# A minibinder against a bacterial CSD domain-containing protein

The starting design was a 94-residue minibinder that sat with its helices 3, 4 and 5 against a bacterial cold-shock domain (CSD) containing protein. Every statement about binding here came from a prediction, and the structures too were computed rather than measured.

Target sequence: MVNNYLINSLNFTALLIFYIFTMKGTVKFFNESKGYGFITNDDTGKDIFVHATGLNGEVLEEGDQVEFIEEEGRKGMVAAQVRVVHD

Starting binder sequence: SIESLLTKESFSKEDIEIIIKGLEEKIEAIEEALDNYGVSEEIKKMIMRPFRANLAIAKNGDLKPKAYRKLALLLLEPSKEIADIFVEMIKANQ

Predicted structure:
Amino acid sequence: MVNNYLINSLNFTALLIFYIFTMKGTVKFFNESKGYGFITNDDTGKDIFVHATGLNGEVLEEGDQVEFIEEEGRKGMVAAQVRVVHD
Amino acid sequence: SIESLLTKESFSKEDIEIIIKGLEEKIEAIEEALDNYGVSEEIKKMIMRPFRANLAIAKNGDLKPKAYRKLALLLLEPSKEIADIFVEMIKANQ
């Protein structure tokens, strides 16, 4: 679970855990009518499934840079807590 | 050693097995520390989900070296300190 408490902490261990769990990726595609898509995980080199429920209100477009975590869903590994990076 | 994995540019099958075994042991140690704090099974399961997900990622294999180095870094962090962070997070939400 990556949440605002870990992000707002100045404790070194908390920052380290956040870094380790936070993955970076690029949206491969997202089908809004079907409510799913795929993200290429740049840290692992593998594609990861994402469902609309993992977006927390984010709108994904092909090529968007995202931060997210991987977690086990009902049908295997999924991306969750997805945030579009706006550097 | 685990420290030597932090700078590797390629990971052998043996390196990966060290990481997998280390993650299994880390998960058990964190769970034990959470139990000692009296964390409920439901909350403990929630806390441990990302750790178990990372174990599954490691077991799936063929990851980029950076991903293995990140996992090695997790293995070096003391399990008690990790558990402490989550306990403090629980207290902050009460």
């Amino acid at each position: 679970m990556v949440n605002n408490y870990l992000i707002n902490s100045l404790n070194f261990t908390a920052l380290l855990i956040f870094y380790i769990f936070t993955m970076k990726g690029t949206v491969k595609f997202f089908n809004e009518s079907k409510g799913y898509g795929f993200i290429t995980n740049d840290d692992t080199g593998k594609d990861i499934f994402v469902h609309a429920t993992g977006l927390n209100g984010e709108v994904l477009e092909e090529g968007d840079q995202v931060e997210f975590i991987e977690e086990e869903g009902r049908k295997g590994m999924v991306a969750a807590q997805v945030r579009v990076v706006h550097d | 050693s685990i420290e030597s994995l932090l700078t590797k540019e390629s990971f052998s099958k043996e390196d990966i097995e060290i990481i997998i075994k280390g993650l299994e042991e880390k998960i058990e140690a964190i769970e034990e520390a959470l139990d000692n704090y009296g964390v409920s099974e439901e909350i403990k399961k929630m806390i441990m989900r990302p750790f178990r997900a990372n174990l599954a990622i490691a077991k799936n294999g063929d990851l980029k070296p950076k991903a293995y180095r990140k996992l090695a870094l997790l293995l070096l962090e003391p399990s008690k300190e990790i558990a402490d962070i989550f306990v403090e997070m629980i207290k902050a939400n009460q």

Much of the interface followed a hydrophobic target helix. Binder P50, F51 and N54 gathered around target F21, while binder L73, L74 and I82 covered target L16, I20 and I17, respectively. Binder K70 hydrogen-bonded to the backbone at the end of that helix. Beside it, binder R49 and I57 met an acidic target strand at E71 and E70, and the loop after helix 3 lay along target T44 to K46.

Each mutant was made from, and compared with, the best design so far, called the parent.

## The target's helical face, from Y5 to F21

Against the target, P50E in helix 3 made for a far worse predicted binder. The proline had rested against target F21, and with glutamate there the binder could not be placed with confidence. A likely reason was the cost of burying a charge beside an aromatic ring.

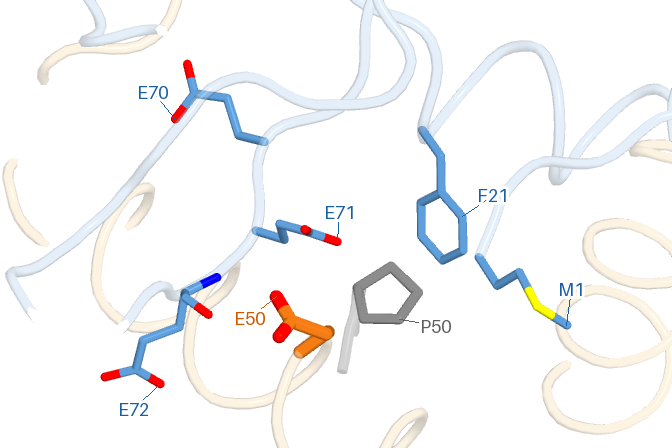
P50E, with the mutant laid onto the parent's pose, showing the old side chain in gray, the new one in orange and target residues including F21, E70, E71 and E72 in blue. Here and below, any dashes link polar atoms that lie close in one sampled model; the text goes by what most predictions agree on, which may be fewer bonds.

The A92M mutant, in helix 5, was predicted to bind about as well as the parent. The alanine had only grazed target Y5, and the longer methionine found no lasting contact. Backbone hydrogen bonds from binder G61 and K64 to target K46 and T44 disappeared at no evident cost. The parent stayed unchanged.

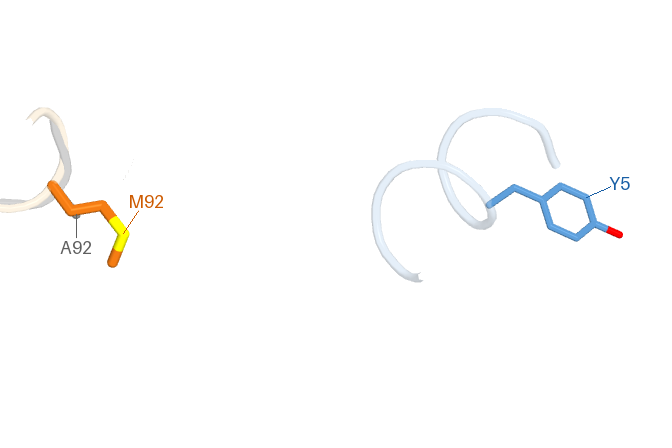
A92M beside target Y5.

Predicted affinity increased with I85T, also in helix 5, and this mutant became the parent. The isoleucine had touched target N11, T13 and A14, and threonine kept the latter two. Elsewhere, binder R49 gained a backbone hydrogen bond with target E72, while binder G61 and K64 lost theirs to the target. A smaller, partly polar side chain may have better suited the polar start of this target helix.

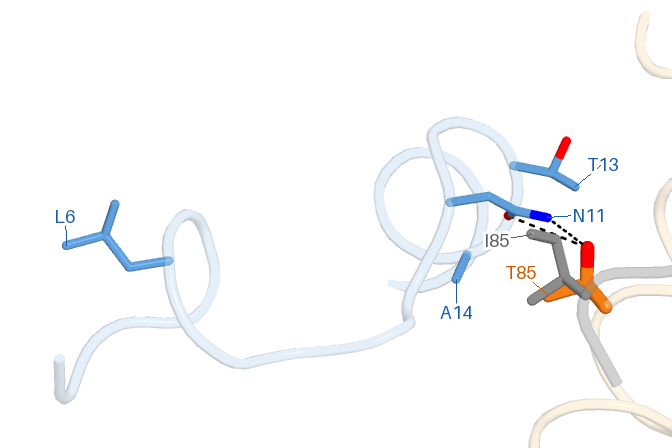
I85T among target L6, N11, T13 and A14.

Together, F51Y in helix 3 and T85H in helix 5 made for a far worse binder in the prediction. In the parent, F51 had leaned on target F21, and T85 on target T13 and A14, but the mutant had no reliable pose. Both mutations added bulk at contact sites, and this pair alone could not show how the damage was shared.

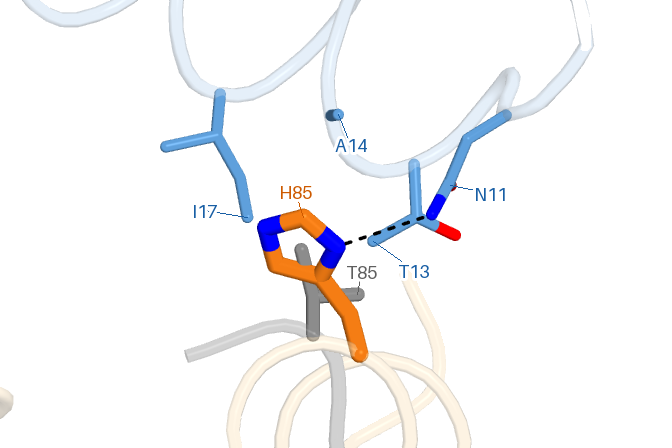
T85H with target N11, T13, A14 and I17.

## Helices 3 and 4, the acidic strand and target I20 and F21

The R52N mutant was expected to bind about as avidly as the parent. This helix 3 arginine had just brushed target E72, and asparagine sat more closely against it. The closer contact brought no apparent benefit, so R52 stayed.

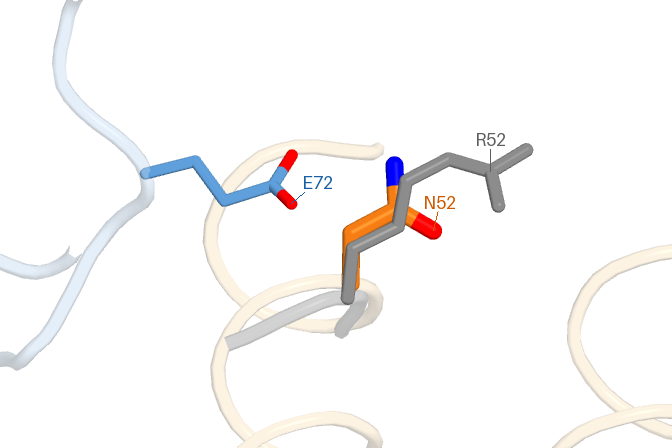
R52N next to target E72.

Modelled affinity fell sharply when P50A in helix 3 was combined with L74I in helix 4. A50 kept the proline's contact with target F21 and added I17, while binder position 74 moved from target I20 to F21. The whole pose shifted, bringing binder M46 onto target L10, T13 and A14 and breaking the hydrogen bonds from binder R49 and K70 to the backbones of target E72 and Y19. Side-chain shape seemed to set how the binder seated, although neither mutation was tested alone.

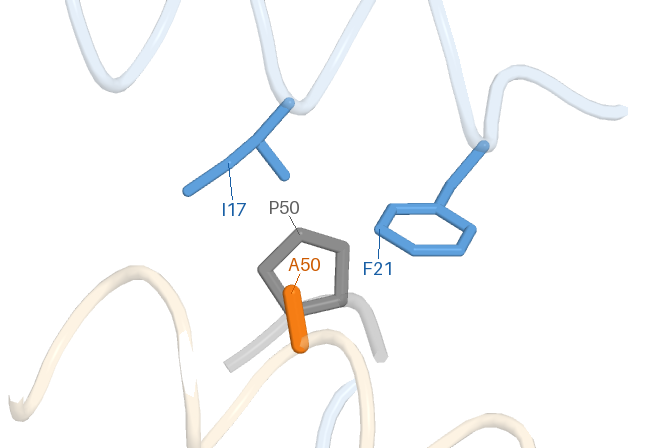
P50A near target I17 and F21, with the parent laid onto the mutant's pose.

L74Y made for a much poorer predicted binder. Tyrosine still lay against target I20, as leucine had, and the only contact lost was the backbone hydrogen bond between binder R49 and target E72. That hardly explained so large a drop. The site may have been too snug or too nonpolar for a ring bearing a hydroxyl.

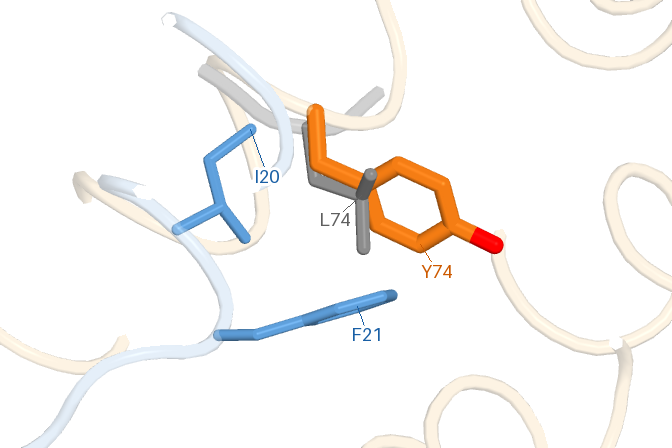
L74Y beside target I20 and F21.

The R49F mutant, in helix 3, was predicted to bind less avidly than the parent. Phenylalanine lay along target E71 and E72 but lacked the arginine's backbone hydrogen bond with E72. Binder A53 also left target E71, although binder G61 and K64 regained their earlier contacts. A positive side chain probably suited this run of glutamates better than a neutral ring.

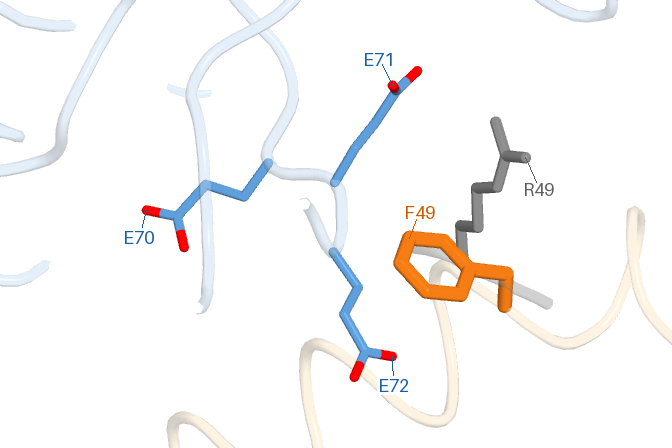
R49F along target E70, E71 and E72.

With F51Y alone, computed affinity decreased steeply. Tyrosine kept the contact with target F21, and the binder's G61 and K64 contacts returned, but binder R49 lost its hydrogen bond to target E72 and binder A53 left target M77. The added hydroxyl may have been poorly accommodated in a nonpolar site. This mutation could have accounted for the earlier double mutant's drop, leaving the effect of T85H unknown.

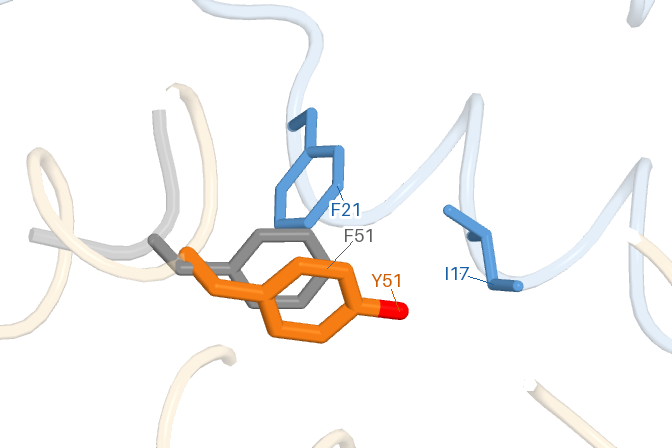
F51Y with target I17 and F21.

N60H, at the end of helix 3, made for an essentially unchanged predicted binder and was not kept. The asparagine had scarcely reached target K46, and histidine had no consistent partner. Binder A67 gained contact with target T44, and binder F86 lost contact with target I17. The backbone hydrogen bond of binder R49 also went, suggesting that its loss was not enough to explain the drops in other mutants.

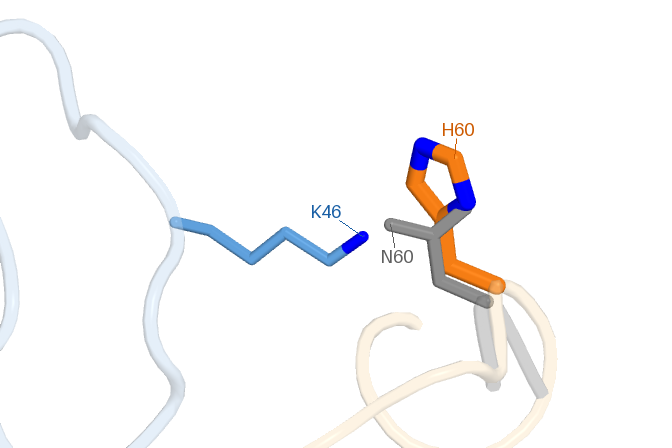
N60H near target K46.

The F51S mutant was expected to bind far less avidly than the parent. Serine removed the ring that had met target F21, and no dependable pose emerged. Taken with F51Y, this suggested that the position needed both the bulk of phenylalanine and its wholly nonpolar surface.

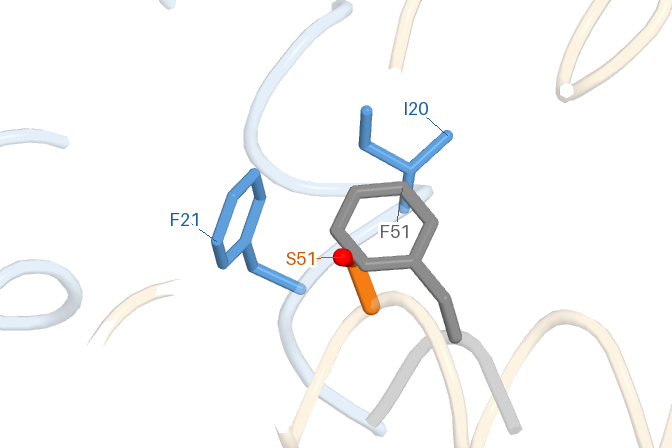
F51S beside target I20 and F21.

Predicted affinity dropped greatly with K70Y in helix 4. The lysine had stretched across target Y19 and I20 and hydrogen-bonded to the backbones of target Y19 and T22, whereas the mutant's placement was uncertain. Lysine can lay its carbon chain on hydrophobic neighbours while offering its amine to the free carbonyls at a helix end. A rigid tyrosine probably could not do both jobs.

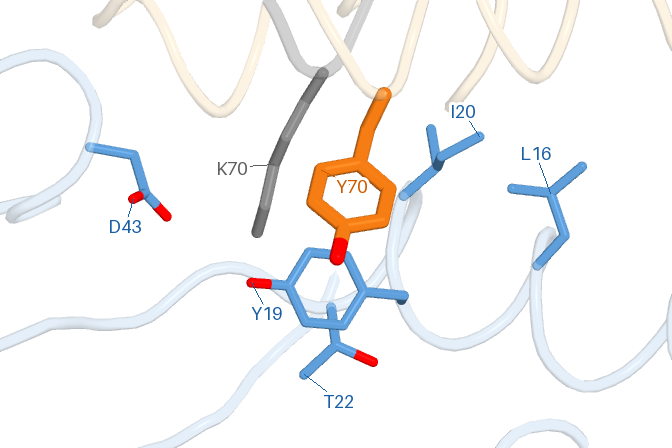
K70Y among target L16, Y19, I20, T22 and D43.

## The target's methionines and the middle of its helix

I57M in helix 3 made for a far better predicted binder, which became the parent. Isoleucine had touched only target E70, while methionine kept that contact and reached target M23 and M77. In the following loop, binder D62 gained a salt bridge with target K46, and binder K64 a backbone hydrogen bond with target D43, though binder L73 left target Y19. The longer, unbranched side chain appeared to fill a hydrophobic patch that isoleucine had missed.

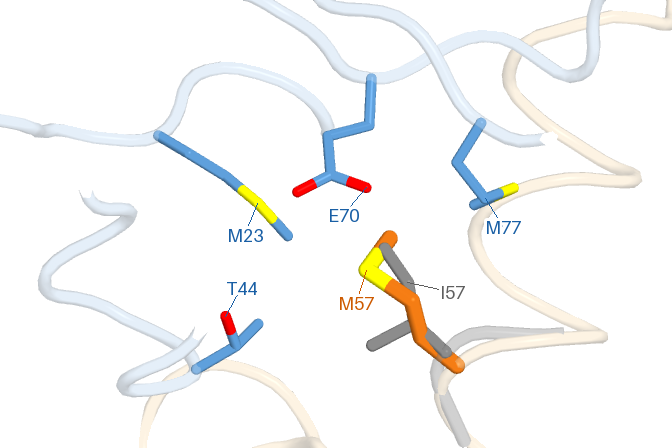
I57M with target M23, T44, E70 and M77.

The L71A mutant, in helix 4, was predicted to bind much less avidly than this new parent. Neither residue made a stable contact with the target, and only the contact between binder R52 and target E72 was lost, so the interface offered little explanation. The leucine may have supported the binder's own fold and held the contacting helices in place.

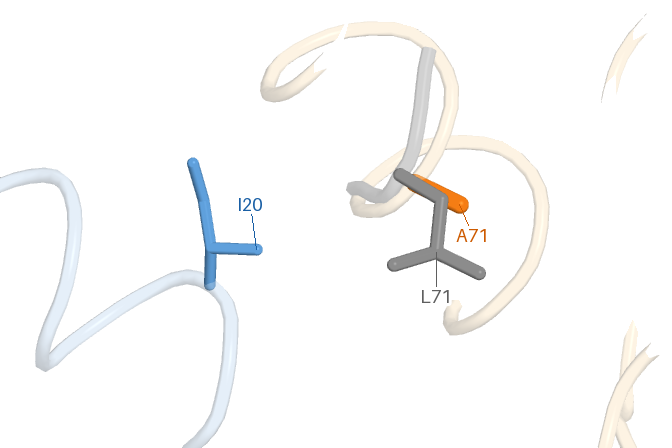
L71A shown with target I20.

Computed affinity rose with A56K in helix 3 plus E77M in the loop after helix 4, and both were carried forward. Where alanine had made no regular contact, K56 formed a salt bridge with target E72 and lay against target M77. At binder position 77, methionine gave up the glutamate's hydrogen bond to target T13, stayed on target L16 and added I17. Binder R52 left target E72. Each mutation matched its surroundings, one by charge and one by hydrophobicity, but their contributions were not separated.

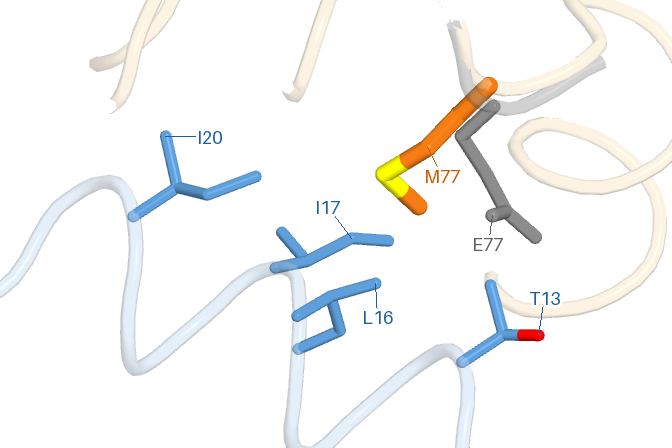
Binder mutation E77M among target T13, L16, I17 and I20.

## Helix 5 and the acidic strand

I82W in helix 5 made for a worse binder in the prediction. Isoleucine had sat on target I17, and tryptophan spread across I17, I20 and F21, while binder M77 lost its contact with target I17. The large ring probably crowded a surface that its neighbours already covered.

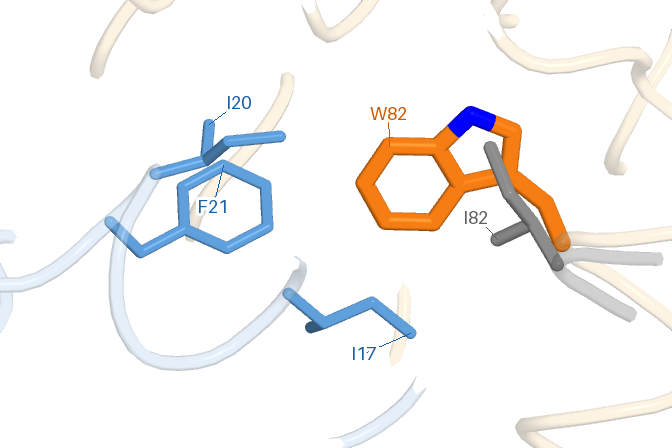
I82W with target I17, I20 and F21.

The N93S mutant, near the binder's C terminus, was expected to bind about as well as the parent and was not adopted. Asparagine had rested on target Y5, and serine made no persistent contact. As with A92M, contact with this tyrosine seemed to matter little.

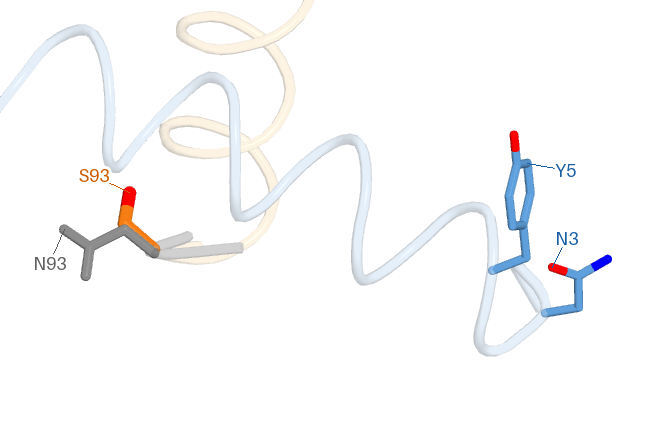
N93S near target N3 and Y5.

Predicted affinity decreased with R49D in helix 3 plus N93R in helix 5. D49 kept the backbone hydrogen bond with target E72 but put a negative charge close to target E71, and R93 lost the contact with target Y5. Binder P50 picked up target I69, and binder A53 left target E72. Given R49F and the neutral N93S, reversing the charge at position 49 was the likelier cause, though it was not isolated.

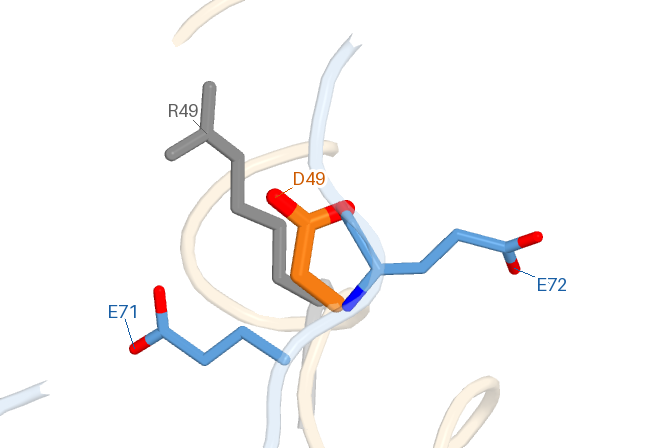
R49D beside target E71 and E72.

## The final interface

The best design carried I85T, I57M, A56K and E77M. It was predicted to bind far better than the starting design, and its interface was modelled with confidence.

Final binder sequence: SIESLLTKESFSKEDIEIIIKGLEEKIEAIEEALDNYGVSEEIKKMIMRPFRANLKMAKNGDLKPKAYRKLALLLLMPSKEIADTFVEMIKANQ

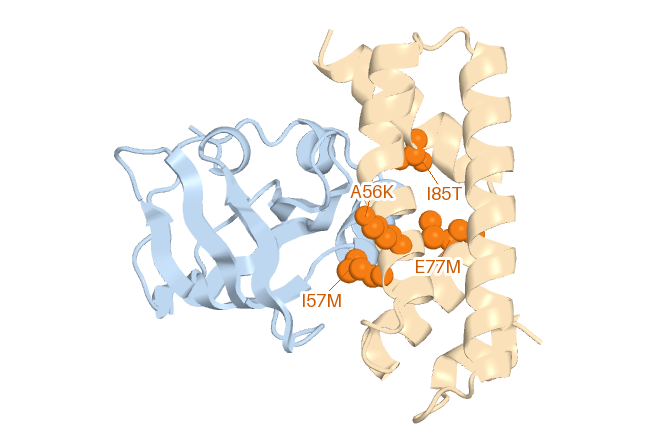
The whole final complex, with the target in pale blue, the binder in pale orange and the side chains that differ from the start as orange spheres.

## What this target wants from a binder

The predictions favored a closely fitted nonpolar surface along the target helix, with binder P50 and F51 at target F21, binder L74 at target I20 and binder I82 at target I17. They favored lysine at binder position 70 to meet the backbone at the helix end, and threonine over isoleucine at 85 near its start. Binder L71 mattered despite having no steady contact with the target.

On the target's strands, they favored methionine at binder position 57, reaching target M23 and M77, and arginine at 49 beside the glutamates. Lysine at 56 and methionine at 77 were favored as a pair. Binder positions 52, 60, 92 and 93 tolerated the single substitutions tried.

The predictions argued against negative charge at binder positions 50 and probably 49, a hydroxyl or a small polar residue at 51, and trimming 71 to alanine. They also disfavored aromatic rings at 49, 70, 74 and 82, even where the ring touched more of the target.